# A nanobody against an HMA domain-containing protein: substitutions across the paratope

## The starting design and its pose

The target was an HMA domain-containing protein, and the chain used may be only one domain of it. HMA stands for heavy-metal-associated, the name of a small, widespread protein fold.

Target sequence: MTTVDALYRYSVPPTEAAVLALNNLREVYGVRRLTIDVAAKTVRVEYDATRFGEPVVRQLLRRAGLQIAEPETLVLPAPPPSPPAQPVSAPAKA

The binder was a nanobody, a single antibody domain that meets its target mainly through three loops, CDR1 to CDR3. Its residues are numbered sequentially along the chain shown, not by an antibody scheme.

Starting nanobody: EVQLVESGGGVVQPGGSLRLSCVASRISVSDLVMAWYRQTPGNQRDWLATILFEDHTNYADSVKGRFTVSRDNAKNTVYLQMNSLRPEDTALYYCRDILYNYWGQGTLVTVSS

In silico complex, binder last:
């Protein structure tokens, strides 16, 4: 029961570069799932709380370019465990 | 253009140690999520270690206790200290900026007697 689910509302739509950086966060060990909901203006992060806590997740999102709305995002209970997603392949290099 | 350049690879006997360096240019390592990977022929790159903000670190189980990642912001460098090396650690080692998906060219580590 190490997976924590956190929901973050943003105030300004992320740029294309920020969306790409947000997607790359799925490759950070401990990040299990990241979902952007454009209609709700939210980003949901499921993460392994034994690796890092919510302040690290929030800082990862901000460094990726997400403008998190104030006040603070609520941490949700983890969903039931699900099978692992496919591992991310090595990225292409230009 | 952002560049990441690894160095410090070489040939070492089992039980030996090496320190790999990853020097960044045109971007500050203090603002990045840096990770080390390794790759053997015919396989995917395996994640080894990540260093986050405020030097939060995470390690793959296969290297925990033997490898240490660190950062020197003044030199704009991330290090991978590898101790108690084993033949199965032989691989091409890469550093990566996860947020912006920049990779270095790799540095070869060979562990053999």
């Amino acid at each position: 029961m190490t997976t924590v689910d956190a929901l973050y509302r943003y105030s300004v739509p992320p740029t294309e570069a920020a969306v790409l950086a947000l997607n790359n966060l799925r490759e950070v060990y401990g990040v299990r799932r990241l979902t952007i909901d454009v209609a709700a203006k939210t980003v949901r992060v499921e993460y392994d709380a034994t690796r890092f806590g919510e302040p690290v997740v929030r800082q990862l999102l901000r460094r990726a370019g997400l403008q998190i709305a104030e006040p603070e995002t609520l941490v949700l209970p983890a969903p039931p465990p699900s099978p692992p997603a496919q591992p991310v392949s090595a990225p292409a290099k230009a | 253009e952002v560049q990441l350049v690894e160095s410090g690879g070489g040939v070492v006997q089992p039980g030996g140690s090496l320190r790999l360096s990853c020097v960044a240019s045109r971007i500050s390592v203090s603002d990045l999520v840096m990770a080390w990977y390794r790759q053997t022929p015919g396989n995917q790159r395996d994640w080894l270690a990540t260093i986050l903000f405020e030097d939060h670190t995470n390690y793959a189980d296969s290297v925990k206790g033997r490898f240490t990642v660190s950062r020197d912001n003044a030199k704009n460098t991330v290090y991978l200290q590898m101790n108690s090396l084993r033949p199965e650690d032989t691989a091409l080692y890469y550093c990566r900026d996860i947020l912006y998906n920049y990779w270095g060219q790799g540095t070869l580590v060979t562990v053999s007697s």

The structures and the effects on binding described here are a computer model's plausible estimates, not laboratory measurements.

In the starting model, the nanobody sat on two helical stretches of the target, A17 to E27 and P55 to A64, and on nearby loop residues V28, Y29, R51 and F52. The surface is largely apolar, with charge supplied by E27, R51 and R63. From CDR3, R96 formed a salt bridge with the target's E27, I98 lay against N24 and V28, and L99 reached L25, R63 and A64 while its backbone hydrogen-bonded to N24. The side chain of Y100 hydrogen-bonded to the backbone of R63. From CDR2, L52 met the target's F52, F53 covered Q59, L60 and R63, and H56 touched V56. The CDR1 residue S30 made a backbone hydrogen bond to R63. Two framework residues also took part: W47 rested on Y29, while K64 lay close to R51, a pairing of like charges.

## F53 and the far end of CDR3

Trial 1 made the substitution F53Y in CDR2, and the calculation saw essentially no change. The phenylalanine had lain against the target's Q59, L60 and R63, whereas the tyrosine kept only Q59. The narrower contact carried no predicted penalty, perhaps because the added hydroxyl is at ease beside a polar glutamine. The starting design remained the incumbent.

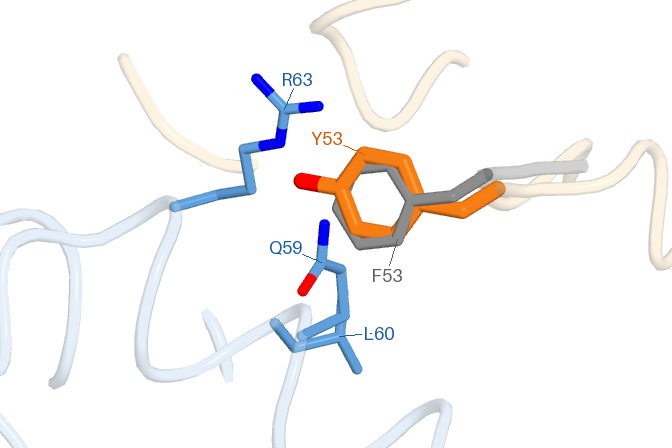
F53Y, with the old side chain in gray, the new one in orange and the target's Q59, L60 and R63 in blue. Only one of the repeated predictions is pictured each time, with dashes for its possible hydrogen bonds; the text goes by what most predictions agree on, which may be fewer bonds.

Trial 2 tested Y100W in CDR3, and the new design was a better predicted binder. The tyrosine's hydrogen bond to the backbone of R63 disappeared, and the tryptophan lay instead against A17 and A21. A plausible reason is that a large aromatic side chain covers the small, apolar alanines well. W100 was carried forward in the new incumbent.

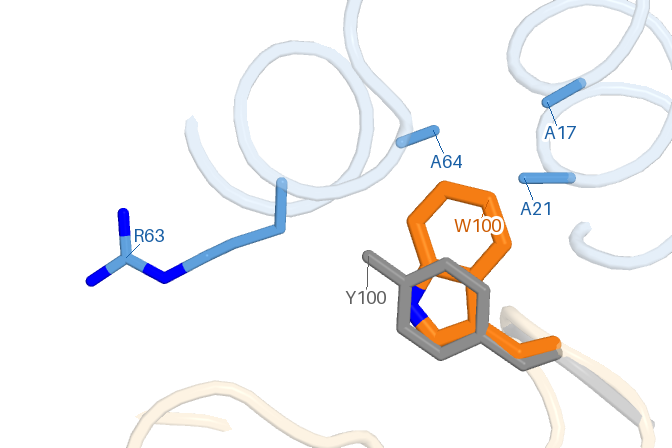
Y100W, drawn with the target's A17, A21, R63 and A64.

Trial 3 placed a lysine at position 98, I98K, and was strongly disfavored by the calculation. In the incumbent, I98 touched N24, E27 and V28, and its backbone hydrogen-bonded to N24. With lysine the model no longer settled on a reliable placement, so no replacement contacts can be read. The likely problem is a charged side chain where an apolar one had met V28. I98 was kept.

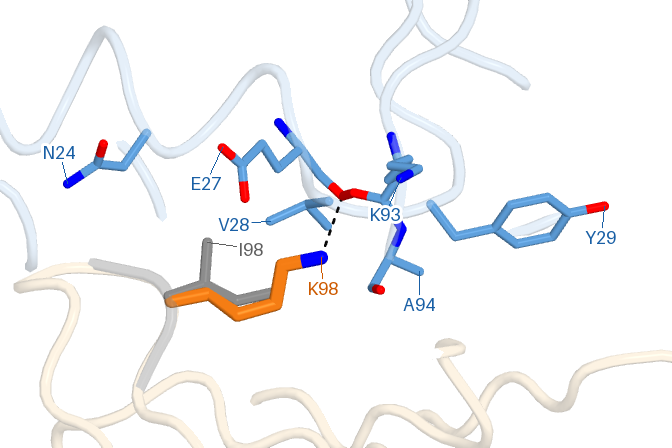
I98K, drawn with the target's N24, E27, V28, Y29, K93 and A94.

## The arginine edge and the core of CDR3

Trial 4 combined two substitutions, D31Y in CDR1 and N58Y in CDR2, and the pair was predicted to bind worse. D31 had formed a salt bridge with the target's R63, which Y31 replaced with packing alone. N58 had rested on R51; Y58 touched Y29, R51 and F52 and hydrogen-bonded to the backbone of R51. More contact at position 58 thus accompanied a poorer prediction. The lost charge pairing might have contributed, but this trial could not separate the two changes. Neither was retained.

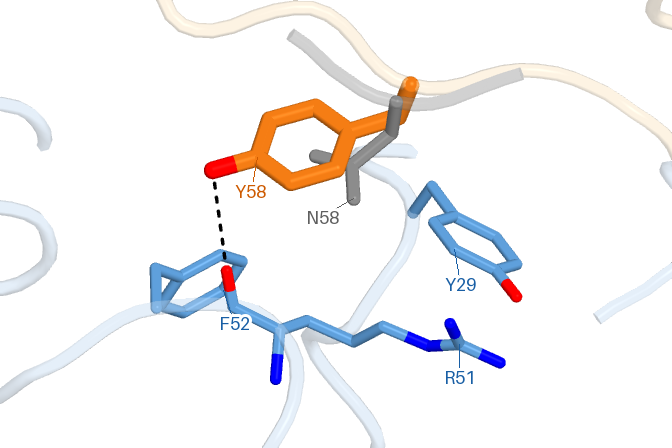
N58Y, from the D31Y/N58Y design, drawn with the target's Y29, R51 and F52.

Trial 5 returned to position 98 with I98P, and a large loss was predicted. The isoleucine's contacts with N24, E27 and V28, and the backbone hydrogen bond to N24, gave way to a model without a dependable pose. Proline stiffens the backbone, which may be poorly tolerated where the backbone itself bonds to the target. The incumbent still carried I98.

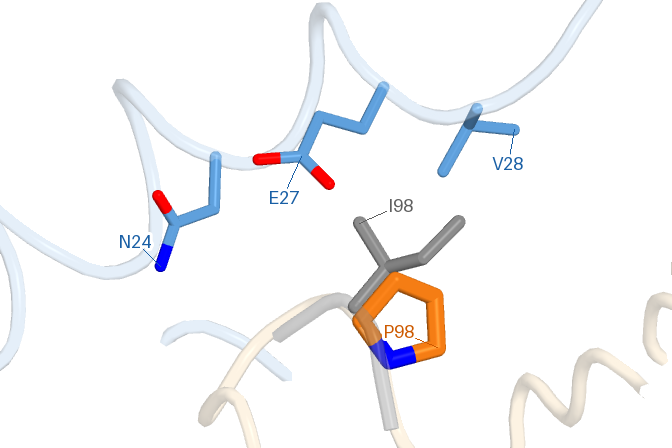
I98P, drawn with the target's N24, E27 and V28.

Trial 6 examined L99D, the neighboring CDR3 position, and the result was again a far poorer predicted binder. L99 had packed against L25, R63 and A64, with its backbone hydrogen-bonded to N24. The aspartate left the binder without a trustworthy placement. An acid is a poor match for apolar L25 and A64, and the nearby positive charge of R63 evidently did not compensate in the model. L99 stayed.

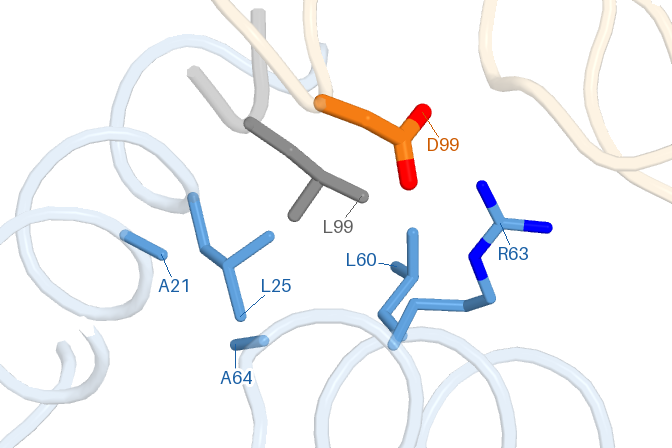
L99D, drawn with the target's A21, L25, L60, R63 and A64.

## L52, R96 and V33 at the center

Trial 7 exchanged one branched apolar side chain for another, L52I in CDR2, and the prediction hardly moved. The leucine had touched the target's F52; the isoleucine turned to V56 and L60. Both side chains are apolar and of the same size, which probably explains why either was accepted. The incumbent kept L52.

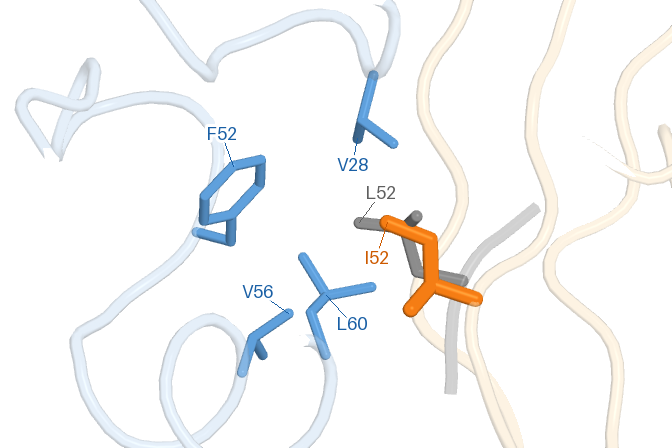
L52I, drawn with the target's V28, F52, V56 and L60.

Trial 8 replaced the CDR3 arginine with asparagine, R96N, and the calculation disfavored it heavily. R96 had held E27 through a salt bridge, while N96 made no lasting contact with the target. V33 gained packing on L60, but this did not offset the damage. Asparagine has no charge with which to answer the glutamate, the simplest explanation for the loss. R96 was retained.

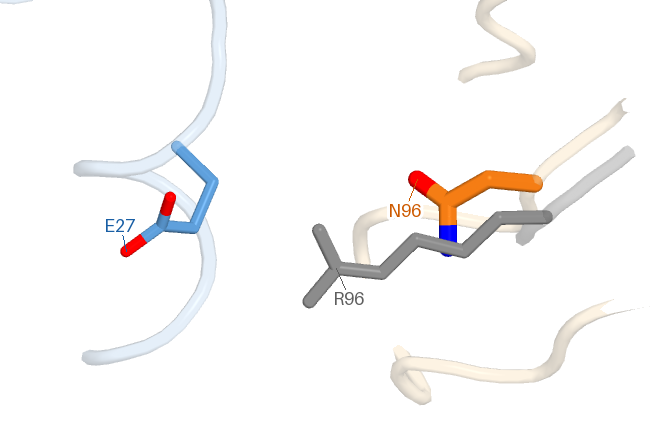
R96N, drawn with the target's E27.

Trial 9 changed a CDR1 residue, V33T, and was a predicted loss. Valine and threonine alike made only faint contact with V28 and L60, although W100 no longer packed on A17. Threonine is similar in size but more polar, which may suit these apolar neighbors less well. V33 remained in place.

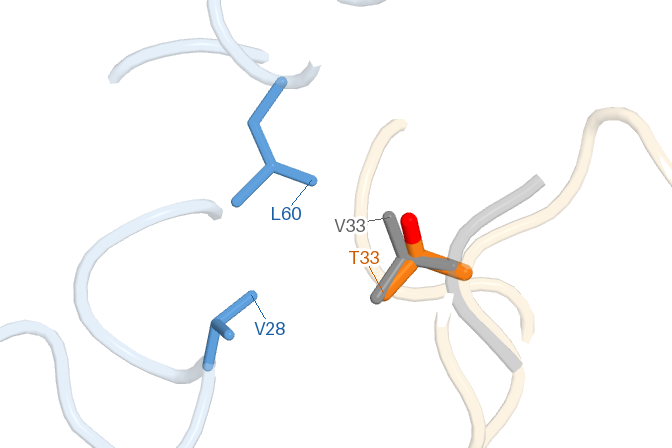
V33T, drawn with the target's V28 and L60.

Trial 10 put methionine at the same position, V33M, and this too was predicted to bind worse. The longer side chain reached L25, L60 and R63, and F53 gained contact with the target's V56. On contacts alone the design might have looked improved, so they do not explain the result. The incumbent was unchanged.

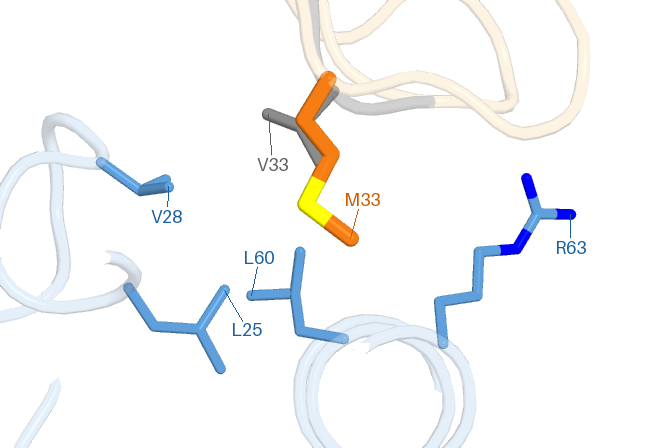
V33M, drawn with the target's L25, V28, L60 and R63.

Trial 11 revisited position 96 with R96K, and a loss was predicted, though less severe than with asparagine. The lysine preserved the salt bridge with E27. Elsewhere, L52 gained packing on V28 and N58 lost its contact with R51. Positive charge therefore seems necessary here but not sufficient, and the contacts do not show clearly why arginine was preferred. It was kept.

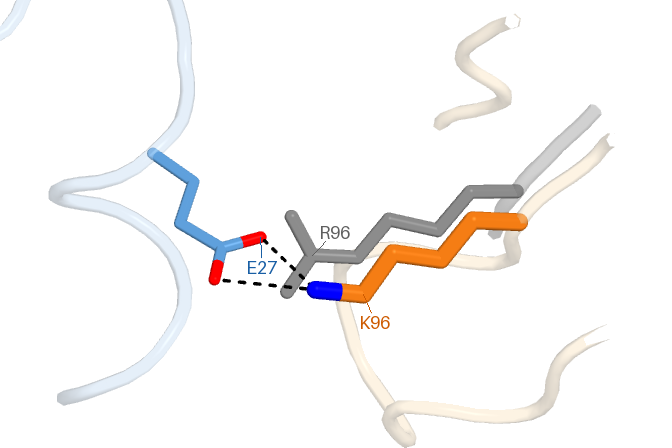
R96K, drawn with the target's E27.

## CDR1 and CDR2 over the second helical stretch

Trial 12 made D31Y by itself, and the outcome was practically level with the incumbent. As in the earlier pair, the salt bridge with R63 was exchanged for packing on the same arginine. An aromatic ring can rest against an arginine side chain, which may make up for the lost charge pairing. The result shifts suspicion for the paired loss toward N58Y, or toward the two tyrosines together, since N58Y was not tried alone. D31 was retained.

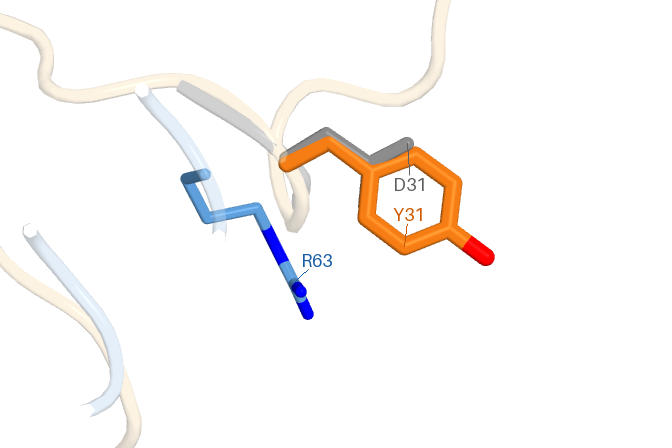
D31Y, drawn with the target's R63.

Trial 13 introduced H56V in CDR2, and the calculation favored it. H56 had touched the target's F52 and V56; the new valine kept only V56. Around it, L52 also came to rest on the target's V56 and N58 hydrogen-bonded to the backbone of R51, while I98 lost its packing on N24. An apolar side chain probably suits the apolar V56 better than histidine does. The incumbent now carried V56 as well as W100.

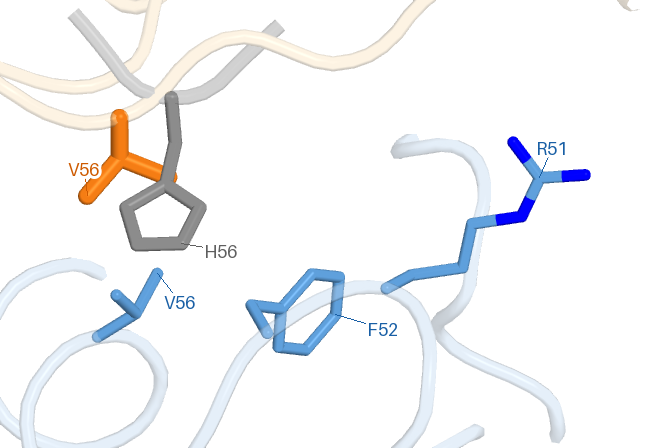
H56V, drawn with the target's R51, F52 and V56.

Trial 14 placed a bulky aromatic residue in CDR1, V33F, and the predicted loss was large. V33 had rested on L60, whereas F33 spread over L25, L60 and R63. Meanwhile L52 lost the target's V56, and both the N58 hydrogen bond and a backbone hydrogen bond from Y59 to R51 vanished. The larger ring may have disturbed the neighboring CDR2 contacts. V33 stayed.

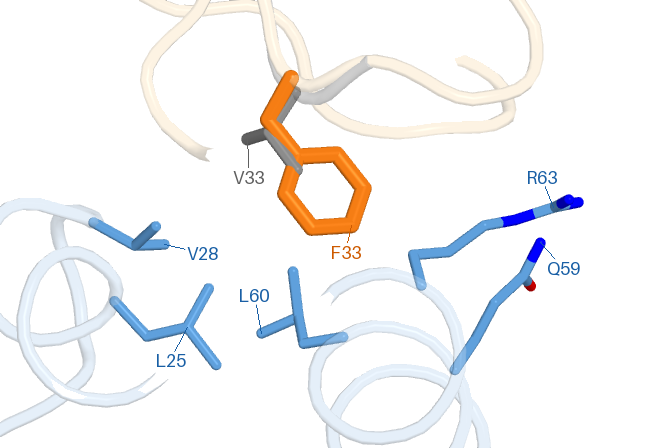
V33F, drawn with the target's L25, V28, Q59, L60 and R63.

Trial 15 joined two CDR2 substitutions, F53Y/E54Q, and together they gave a better predicted binder. F53 had touched the target's V56 and Q59; Y53 covered Q59, L60 and R63. E54 had no stable contact, and Q54 only grazed P55. I98 regained N24, but Y59 lost its backbone hydrogen bond to R51, and K64 again lay near that like-charged residue. Tyrosine can offer both an aromatic ring and a polar group to this mixed patch, though the pair alone does not show which change mattered. Both entered the incumbent.

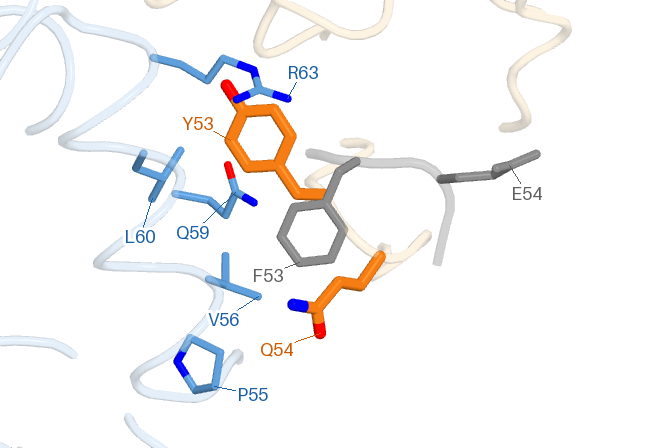
F53Y/E54Q, drawn with the target's P55, V56, Q59, L60 and R63.

Trial 16 reversed one member of that pair, Y53F, with Q54 left in place, and the prediction worsened. Both rings packed on Q59, L60 and R63. With phenylalanine, D31 gained packing on R63, but L52 lost the target's V56 and N58 lost its hydrogen bond to the backbone of R51. The tyrosine hydroxyl therefore appears useful in this setting, although it had made no difference in the starting design. Y53 was kept.

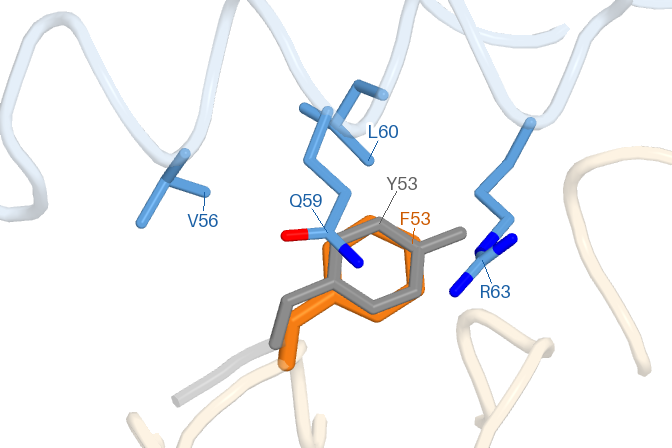
Y53F, drawn with the target's V56, Q59, L60 and R63.

## The final complex and what this surface wants

The best design overall was the incumbent from trial 15, carrying F53Y/E54Q/H56V/Y100W, and it was predicted to bind far better than the starting nanobody. Its modelled interface is only moderately confident.

Final nanobody: EVQLVESGGGVVQPGGSLRLSCVASRISVSDLVMAWYRQTPGNQRDWLATILYQDVTNYADSVKGRFTVSRDNAKNTVYLQMNSLRPEDTALYYCRDILWNYWGQGTLVTVSS

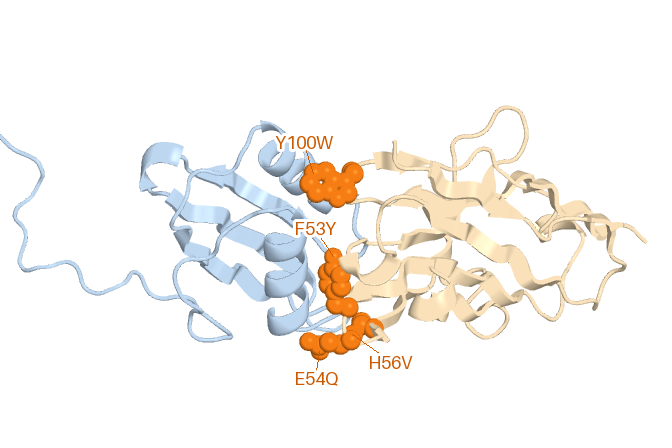
The whole final complex, with the target in pale blue, the binder in pale orange and the side chains that differ from the start as orange spheres.

The predictions favor a CDR3 that combines one positive charge with apolar bulk. Position 96 should carry arginine opposite the target's E27: lysine kept the salt bridge yet fared worse, and uncharged asparagine fared much worse. Position 98 should stay isoleucine beside N24, E27 and V28, avoiding lysine and proline. Position 99 calls for an apolar side chain such as leucine against L25 and A64, not an acid. At position 100, tryptophan over A17 and A21 was preferred to tyrosine.

CDR2 should present apolar side chains to the target's F52 and V56. Leucine and isoleucine served about equally at position 52, and valine was favored over histidine at 56. Tyrosine at 53 suits the mixed patch of Q59, L60 and R63, but its predicted benefit depended on the surrounding sequence. The separate contribution of Q54 remains unknown. Asparagine at 58 is the safer choice near R51, though tyrosine was tested there only alongside D31Y.

In CDR1, position 33 favors a small, apolar valine: threonine, methionine and phenylalanine were all disfavored, even when the larger side chains gained contacts. Position 31 is more tolerant, since aspartate and tyrosine both found a way to meet R63. K64 remains close to the like-charged R51, an untested pairing that general chemistry would count as unfavorable. The broader lesson is to match polarity and size to each patch, because added contact alone did not reliably bring a better prediction.